Q: The target is the MmyB-like transcription regulator ligand binding domain-containing protein from Actinomycetes.

Target sequence: MTELGETLRQSPLGVALTGDTTRYTGPARSIGYRWFTDPEVRQLYPTEDHPFLSRVFASGLREIVTLRGSGSRAAHFADLLLAQSAEFRSVWDDHEVGIRPHEVKRFIHPEVGLLELSCQTLLDPYQSHHLLVYTAVPGSESYEKLQLLSVIGTQALR

Starting minibinder: SKKEIEKAEKEIEKASKEFLEKATKYLGKKSKQKIVLQLDFIYDDKESDEIRKIRLGYYEQMFDEAVELVNEFDKANQ

Co-folded model of the target and the binder:
């Protein structure tokens, strides 16, 4: 479940794509938490995708709470979000569970605009480590944009 | 204990860094695709030390699986 995962590591191209998401502390280390508490994170994604992503993150958290129970870290995150976010309260009250994100991920980068990347997730047997593998094929627009980011990332500190 | 948790966190930090650096370098040379890697971790406060140590052993398996996944991507896009 990557929606509540805390980013442990990013490849250099990942940092160029989304910025350094390992810089956060506490609950903010989870992108699912930041989705509802930090309006800047939404700038990384097309506006038309935001309602679906809110459902993915909230339903993903509910799936983990169902599996791990009321004393879990996931339940604690749900309590924090219920206290802090009217949007989270509204989406959570729909009681959806485990909505899967799309296999193609769409990002907005301020220098290169929209990127569409295929994403696959590799899991350890206990599903505690998630390796996200984003790819762009040669000849695609996203490939060229990632190539530009690898150069820009080398020349500019972000 | 607090000290055991801190040691485990340092072990994860070291292993994850080595894993992602190795995977990034190898896959960047091997594949024709542009590849972005991100490693996420989901803490479970009920996880035993024994299970955590077993998970640290999975980085070599994850490397092999990542290589196979990228090989399949390259085949599918030929």
């Amino acid at each position: 479940m990557t929606e509540l995962g805390e980013t442990l590591r990013q490849s250099p191209l990942g940092v160029a794509l989304t910025g350094d998401t390992t810089r956060y502390t506490g609950p903010a280390r989870s992108i699912g938490y930041r989705w509802f508490t930090d309006p800047e994170v939404r700038q990384l994604y097309p506006t038309e995708d935001h309602p679906f992503l809110s459902r993915v993150f909230a339903s993903g958290l509910r799936e983990i709470v169902t599996l791990r129970g009321s004393g879990s870290r996931a339940a604690h995150f749900a309590d924090l979000l219920l206290a802090q976010s009217a949007e989270f309260r509204s989406v959570w009250d729909d009681h959806e569970v485990g909505i899967r994100p799309h296999e193609v991920k769409r990002f907005i980068h301020p220098e290169v605009g929209l990127l569409e990347l295929s994403c696959q997730t590799l899991l350890d047997p206990y599903q505690s480590h998630h390796l996200l593998v984003y790819t762009a094929v040669p000849g695609s627009e996203s490939y060229e944009k990632l190539q530009l980011l690898s150069v820009i990332g080398t020349q500019a500190l972000r | 204990s607090k000290k055991e948790i801190e040691k485990a966190e340092k072990e994860i930090e070291k292993a994850s860094k080595e894993f992602l650096e190795k995977a990034t370098k190898y896959l960047g040379k091997k594949s024709k695709q542009k590849i972005v890697l991100q490693l996420d971790f989901i803490y479970d406060d009920k996880e035993s030390d024994e299970i955590r140590k077993i998970r640290l052993g999975y980085y070599e398996q994850m490397f092999d699986e990542a290589v196979e996944l990228v090989n399949e991507f390259d085949k599918a896009n030929q």

All structures and binding effects discussed here are predicted rather than measured.

Can a binder variant with p.Gln33His and p.Asn77Phe out-bind the starting design?

A: Yes, it is predicted to, and it becomes the baseline. In a binder loop, His33 gives up glutamine's hydrogen bond to target Thr135 but reaches target Pro138, as does Phe77 on the binder's second helix. Rings lying against proline may help, though neither mutation can be credited alone.

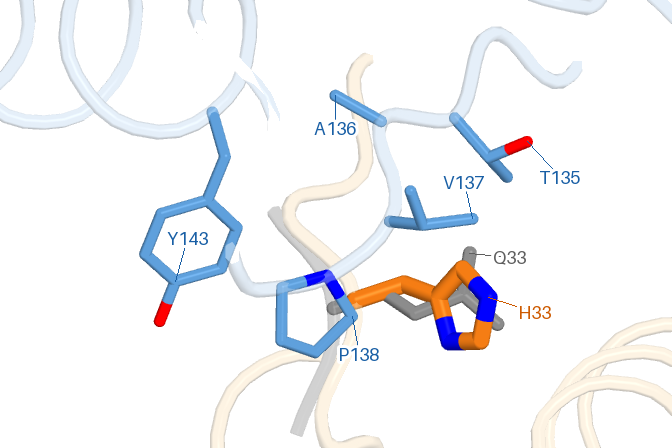
Close-up of p.Gln33His, with the old side chain gray, the new one orange, and target residues including Thr135 and Pro138 blue. Here and below, any dashes link polar atoms that lie close in one sampled model; the text goes by what most predictions agree on, which may be fewer bonds.

Q: Do p.Lys17Leu, p.Ile35Trp and p.Leu56Asn make the binder stick better?

A: Yes, predicted binding improves, and all three enter the baseline. The pose shifts, and position 17 on the first helix leaves target Arg9. Trp35 on the binder's strand rests against target Val133 and Thr135, which isoleucine only grazes. On the second helix, Asn56 meets target Leu8 and hydrogen-bonds to His129, whereas leucine has no lasting partner.

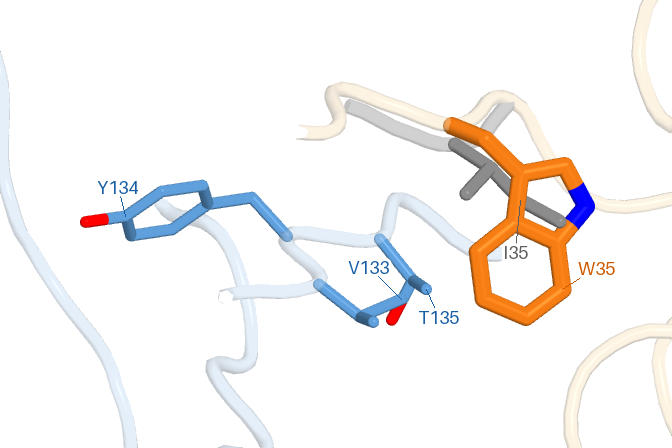
Mutation p.Ile35Trp beside target Val133, Tyr134 and Thr135.

Q: True or false: p.Asn56Gln costs some binding.

A: False; predicted binding is retained, and the baseline stays. The longer amide keeps contact with target Leu8 but loses the hydrogen bond to His129, suggesting that this bond is dispensable.

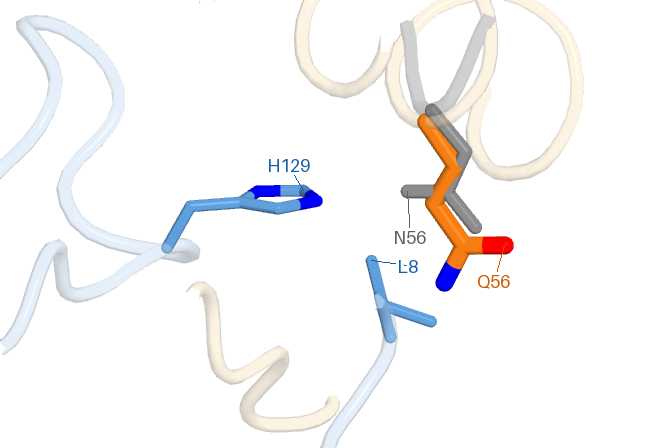
Mutation p.Asn56Gln with target Leu8 and His129.

Q: Is the target bound less tightly after p.Tyr43Trp?

A: No, about equally tightly in the prediction, so Tyr43 stays. Either ring in this binder loop touches target Glu6 and Arg73. Tryptophan adds hydrogen bonds to target Glu6 and, through its backbone, Arg68, without evident benefit.

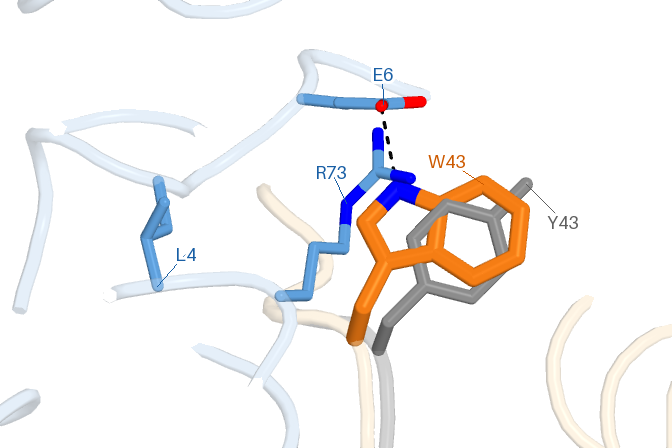
Mutation p.Tyr43Trp near target Leu4, Glu6 and Arg73.

Q: Is the variant with p.Val36Glu and p.Glu60Trp better, worse or a tie?

A: Worse, by a large predicted margin, and it is dropped. Glu36 keeps the strand's backbone pairing with target Tyr134 but loses valine's contacts with target Leu13 and Leu146. On the second helix, Trp60 forfeits a salt bridge to target Arg9. Either a charge in greasy surroundings or the missing ion pair could be responsible.

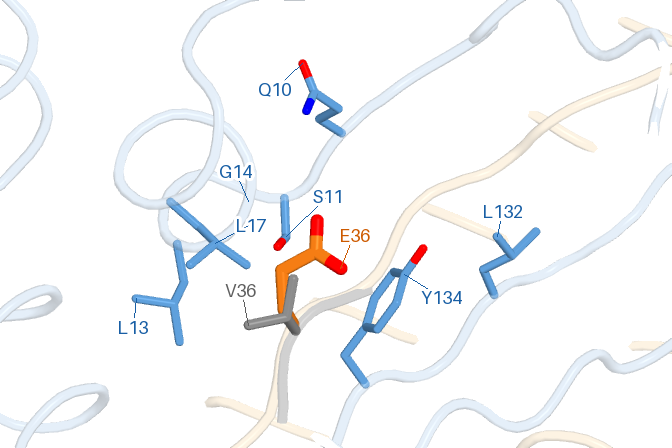
Mutation p.Val36Glu among target Leu13, Gly14, Leu17 and Tyr134.

Q: What does p.Trp35Ile do to binding?

A: Improvement, as predicted, so isoleucine returns to the baseline. It only brushes target Val133 and Thr135, but binder Leu27 and Lys30 now reach those residues. The bulky tryptophan may obstruct them, and the earlier gain probably comes from p.Lys17Leu, p.Leu56Asn or both.

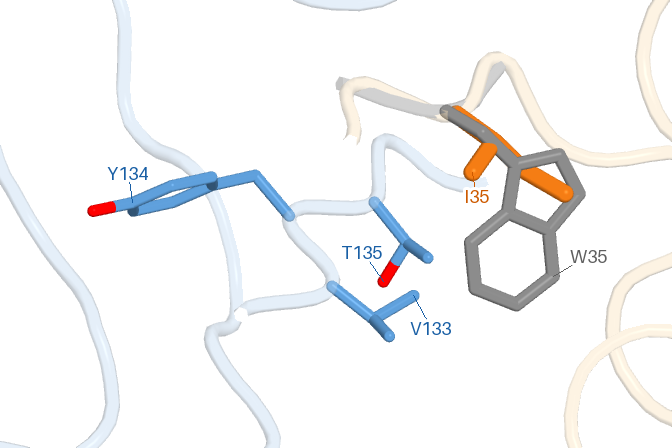
Mutation p.Trp35Ile beside target Val133, Tyr134 and Thr135.

Q: Can the p.Asn56Arg variant out-bind this baseline?

A: No, it is predicted to tie and is not kept. Arginine loses the hydrogen bond to target His129 and approaches the like-charged target Arg29. As with asparagine and glutamine, it touches target Leu8, which may be what matters.

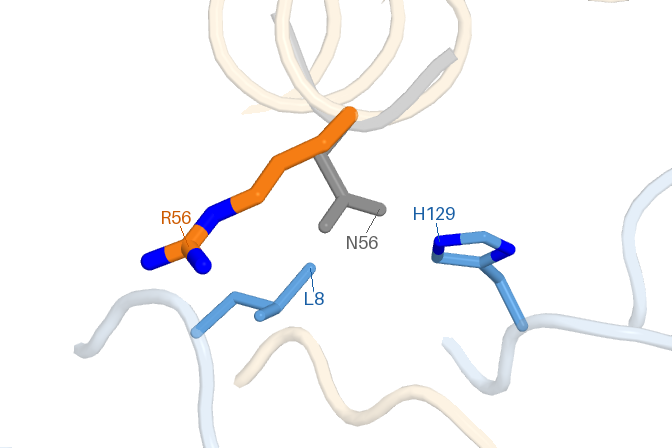
Mutation p.Asn56Arg with target Leu8 and His129.

Q: Does the binder stick better with p.Lys22Gln, p.Tyr43Phe and p.Phe63Leu?

A: No, predicted binding is far worse, and the baseline stands. Gln22 loses lysine's hydrogen bond to the backbone of target Leu123. Leu63 loses the phenyl ring's hold on target Arg9, Gln10, Ser11 and Leu131. Phe43 gains hydrophobic neighbours, including target Leu4 and Ile64, so the losses on the binder's helices may outweigh a better-buried loop.

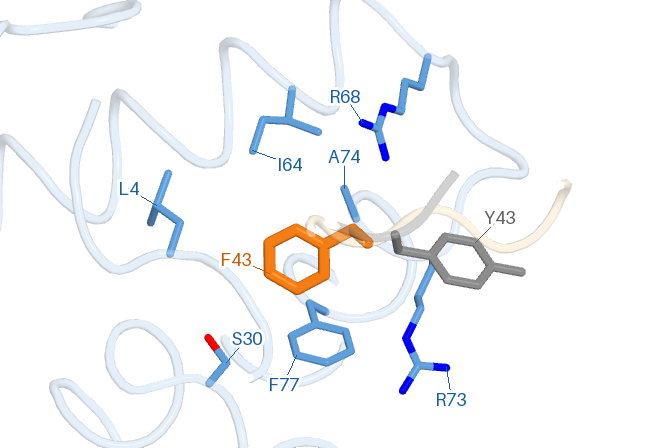
Mutation p.Tyr43Phe among target Leu4, Ile64, Arg73 and Phe77.

Q: True or false: p.Leu37His, p.Gln38Thr and p.Phe41Tyr together cost binding.

A: True, the predicted loss is large, and none is kept. His37 takes over position 38's backbone pairing with target Leu132, Thr38 pairs with target Leu8 and Arg9, and Tyr41 hardly reaches the target. The binder's strand appears to slip by one residue, though no single mutation can be blamed.

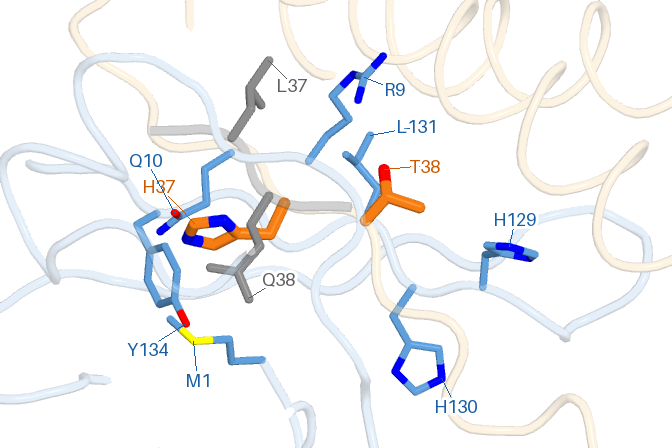
Mutations p.Gln38Thr and p.Leu37His near target Arg9, Gln10 and Tyr134, with the old binder laid onto the new pose.

Q: Is the target held less tightly after p.Leu37Arg, p.Leu39Met and p.Asp64Asn?

A: Yes, far less tightly in the model, so the baseline remains. Arg37 pairs with target Leu132 instead of Ser11, and Met39 loses the backbone bonds to target Leu8 and Arg9. Asn64 reduces a salt bridge with target Arg9 to a hydrogen bond. The strand again seems displaced when Leu37 is replaced, hinting that leucine helps align it.

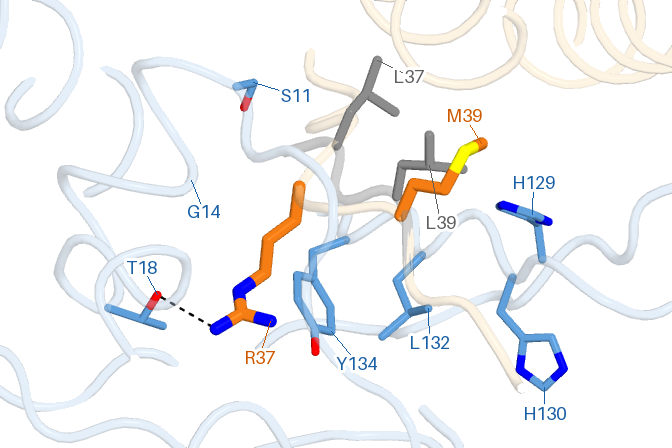
Mutations p.Leu39Met and p.Leu37Arg near target Ser11, His129 and Leu132.

Q: Which tag fits p.Tyr59Phe: better, worse or tie?

A: Tie, by prediction, and Tyr59 stays. Removing the hydroxyl on the second helix removes a hydrogen bond to target Asp124, but the ring still lies against target Asp124 and His129 and adds Tyr126. The hydroxyl seems optional.

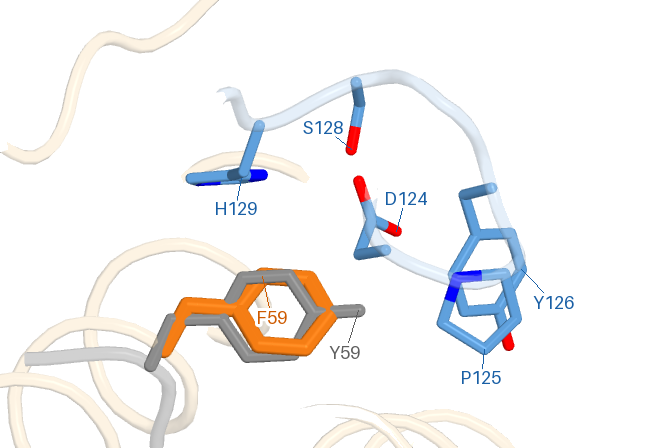
Mutation p.Tyr59Phe beside target Asp124, Tyr126 and His129.

Q: What verdict describes the effect of p.His33Gln with p.Asn56Leu?

A: Decline, predicted to be steep, so neither reversion is kept. Gln33 loses contact with target Thr135 and Pro138, and Leu56 lets go of target Leu8 and His129. The pose shifts, and binder Phe19 leaves target Leu122 and Leu123. One or both baseline residues probably help seat the helices.

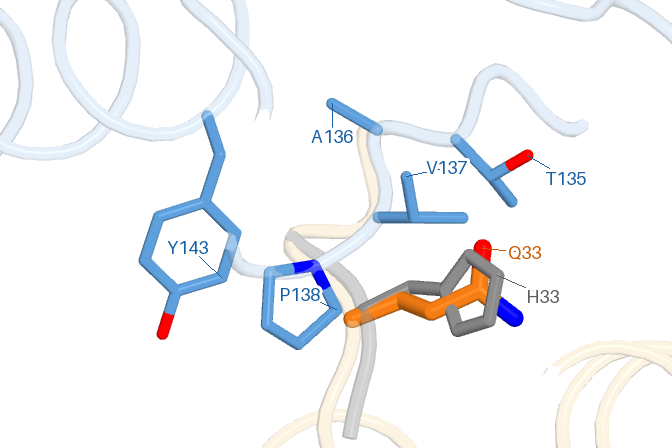
Mutation p.His33Gln near target Thr135, Val137 and Pro138.

Q: Can p.Leu39Trp with p.Asn56Leu out-bind the baseline?

A: No, it falls far short in the prediction and is dropped. Trp39 preserves the strand's backbone bonds and adds contact with target His130 and Leu131, while Leu56 again lacks a stable partner. Both variants restoring Leu56 fare badly, which casts suspicion on it, although tryptophan's bulk may contribute here.

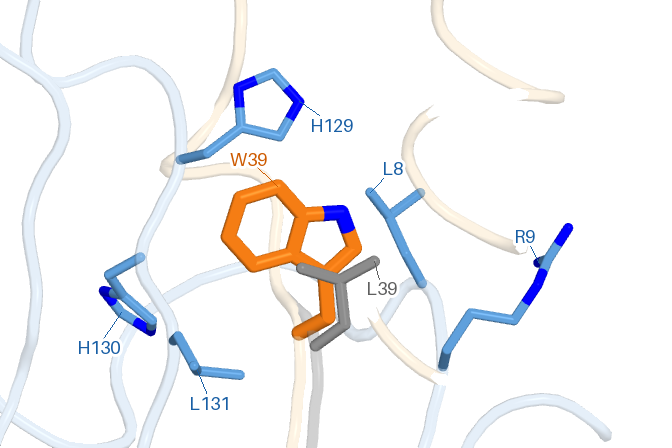
Mutation p.Leu39Trp among target Leu8, His129, His130 and Leu131.

Q: Does p.Val67Asn make the binder stick better?

A: No, predicted binding stays roughly level, and the baseline is unchanged. Valine on the second helix leans on target Ser11, while asparagine only skims Ser11 and Pro12. That contact appears to contribute little.

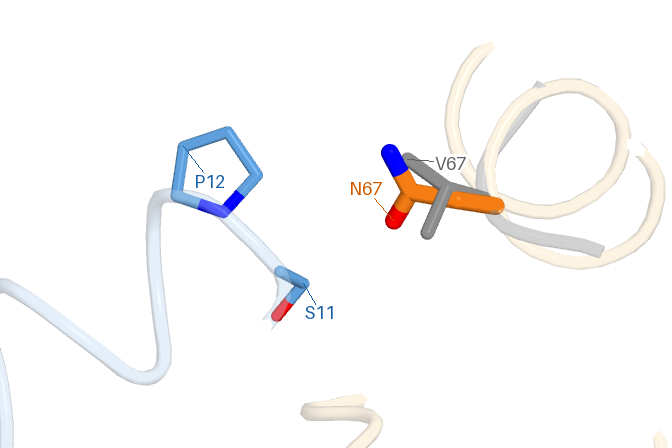
Mutation p.Val67Asn beside target Ser11 and Pro12.

Q: True or false: p.Phe19Ser weakens binding.

A: False; computed binding holds, though without a gain Phe19 stays. Its ring on the first helix covers target Leu122 through Pro125 and Leu131, and serine gives up nearly all of that. The contacts do not explain why this is tolerated.

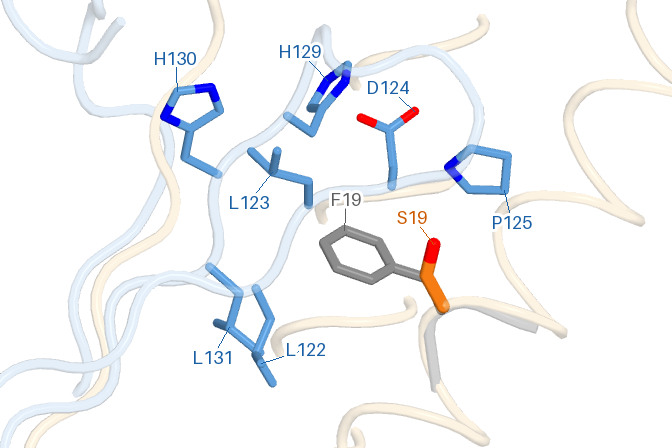
Mutation p.Phe19Ser facing target Leu122, Leu123, Pro125 and Leu131.

Q: Is the target bound less tightly after p.Phe19Trp, p.Gln38Ser and p.Phe41Leu?

A: No, about equally tightly as modelled, and the baseline stays. Trp19 adds a hydrogen bond to the backbone of target Leu123 as binder Lys22 loses its own. Ser38 gives up target Thr7 and Gln10, while Leu41 keeps phenylalanine's partners. Both strand positions retain their backbone pairing, which may matter more than their side chains.

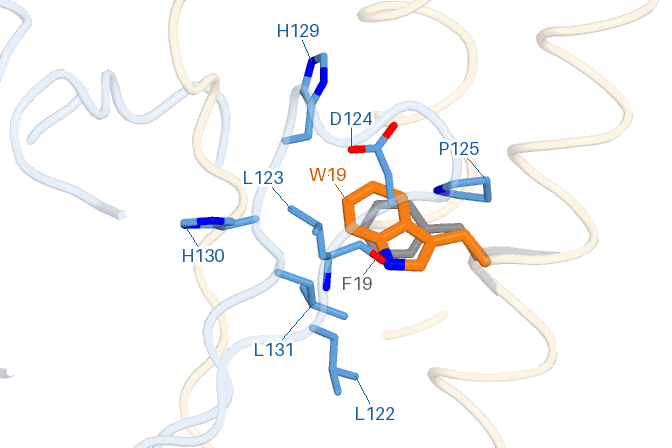
Mutation p.Phe19Trp facing target Leu123, His129 and Leu131.

Q: Better, worse or tie for p.Lys32Arg, p.Ile42Gln and p.Arg55Lys?

A: A predicted tie, with none carried forward. Binder position 32 remains at the fringe. Gln42 loses isoleucine's contact with target His130 but keeps the backbone bond to Ser128. Lys55 preserves the positive charge and the contacts with target Tyr126 and His129, plausibly making it an easy exchange.

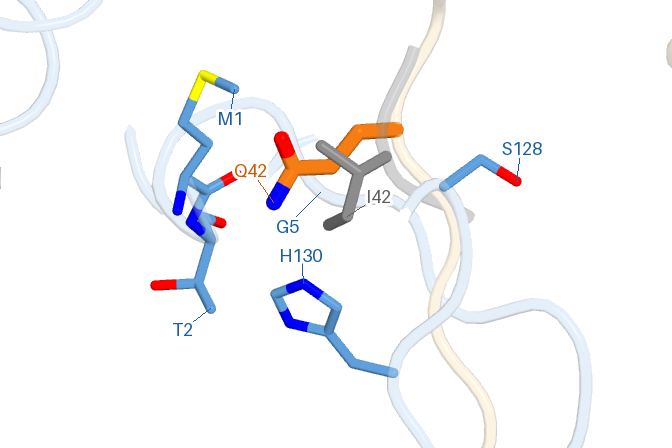
Mutation p.Ile42Gln near target Met1, Thr2, Ser128 and His130.

Q: What is the binding consequence of p.His33Thr, p.Phe41Asn and p.Ile42Leu?

A: None of note is predicted, and the baseline stands. Thr33 loses target Pro138 and Asn41 loses target Leu8, so neither contact looks essential. Asn41 and Leu42 still pair through their backbones with target Glu6 and Ser128, which probably keeps the strand in place.

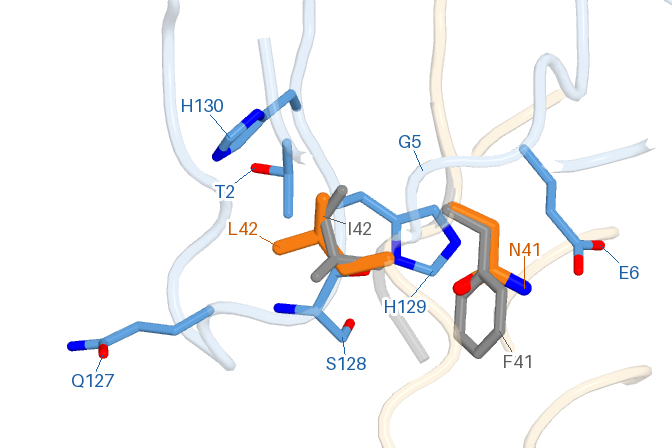
Mutations p.Ile42Leu and p.Phe41Asn near target Glu6, Ser128 and His129.

Q: Can the variant with p.Leu37Asp and p.Arg55Ala out-bind the baseline?

A: No, it is predicted to fall far short and is dropped. In the baseline, Leu37 pairs with target Ser11 and touches Val133, while Arg55 lies against target Tyr126 and His129. The variant cannot be placed reliably, so its contacts are unknown. A charge at hydrophobic position 37 is a plausible cause, but shortening Arg55 may matter too.

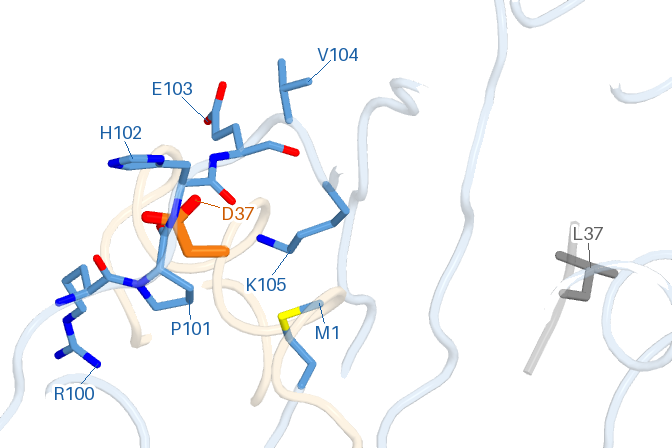
Mutation p.Leu37Asp, with the variant laid onto the earlier design's pose and target Met1 and Arg100 through Lys105 drawn.

Q: Which design is best overall?

A: The baseline carrying p.Lys17Leu, p.Gln33His, p.Leu56Asn and p.Asn77Phe. It is predicted to bind far better than the start, with a confidently modelled interface.

Final sequence: SKKEIEKAEKEIEKASLEFLEKATKYLGKKSKHKIVLQLDFIYDDKESDEIRKIRNGYYEQMFDEAVELVNEFDKAFQ

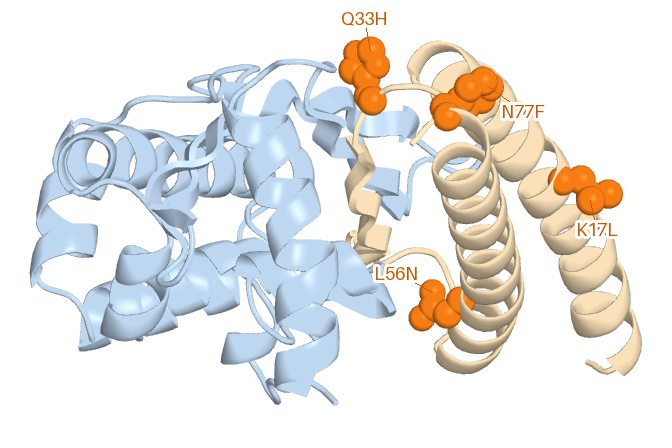
The whole final complex, with the target pale blue, the binder pale orange and side chains that differ from the start as orange spheres.

Q: What does this target want from a binder?

A: The predictions favor a binder strand, from Lys34 to Ile42, whose backbone pairs with target Glu6 to Ser11 on one side and Ser128 to Ala136 on the other. Aliphatic Val36, Leu37 and Leu39 look safest. Binder positions 38, 41 and 42 accept some other side chains when the pairing survives, and position 35 prefers isoleucine to tryptophan.

On the helices, they favor a polar residue at binder position 56 that reaches target Leu8, whether asparagine, glutamine or arginine. Aromatic Phe63, basic Lys22, and acidic Glu60 and Asp64 facing target Arg9 seem worth keeping, although each changes only alongside other mutations. With the same caveat, the predictions argue against charges at binder positions 36 and 37, leucine at 56, and combinations that push the strand out of register.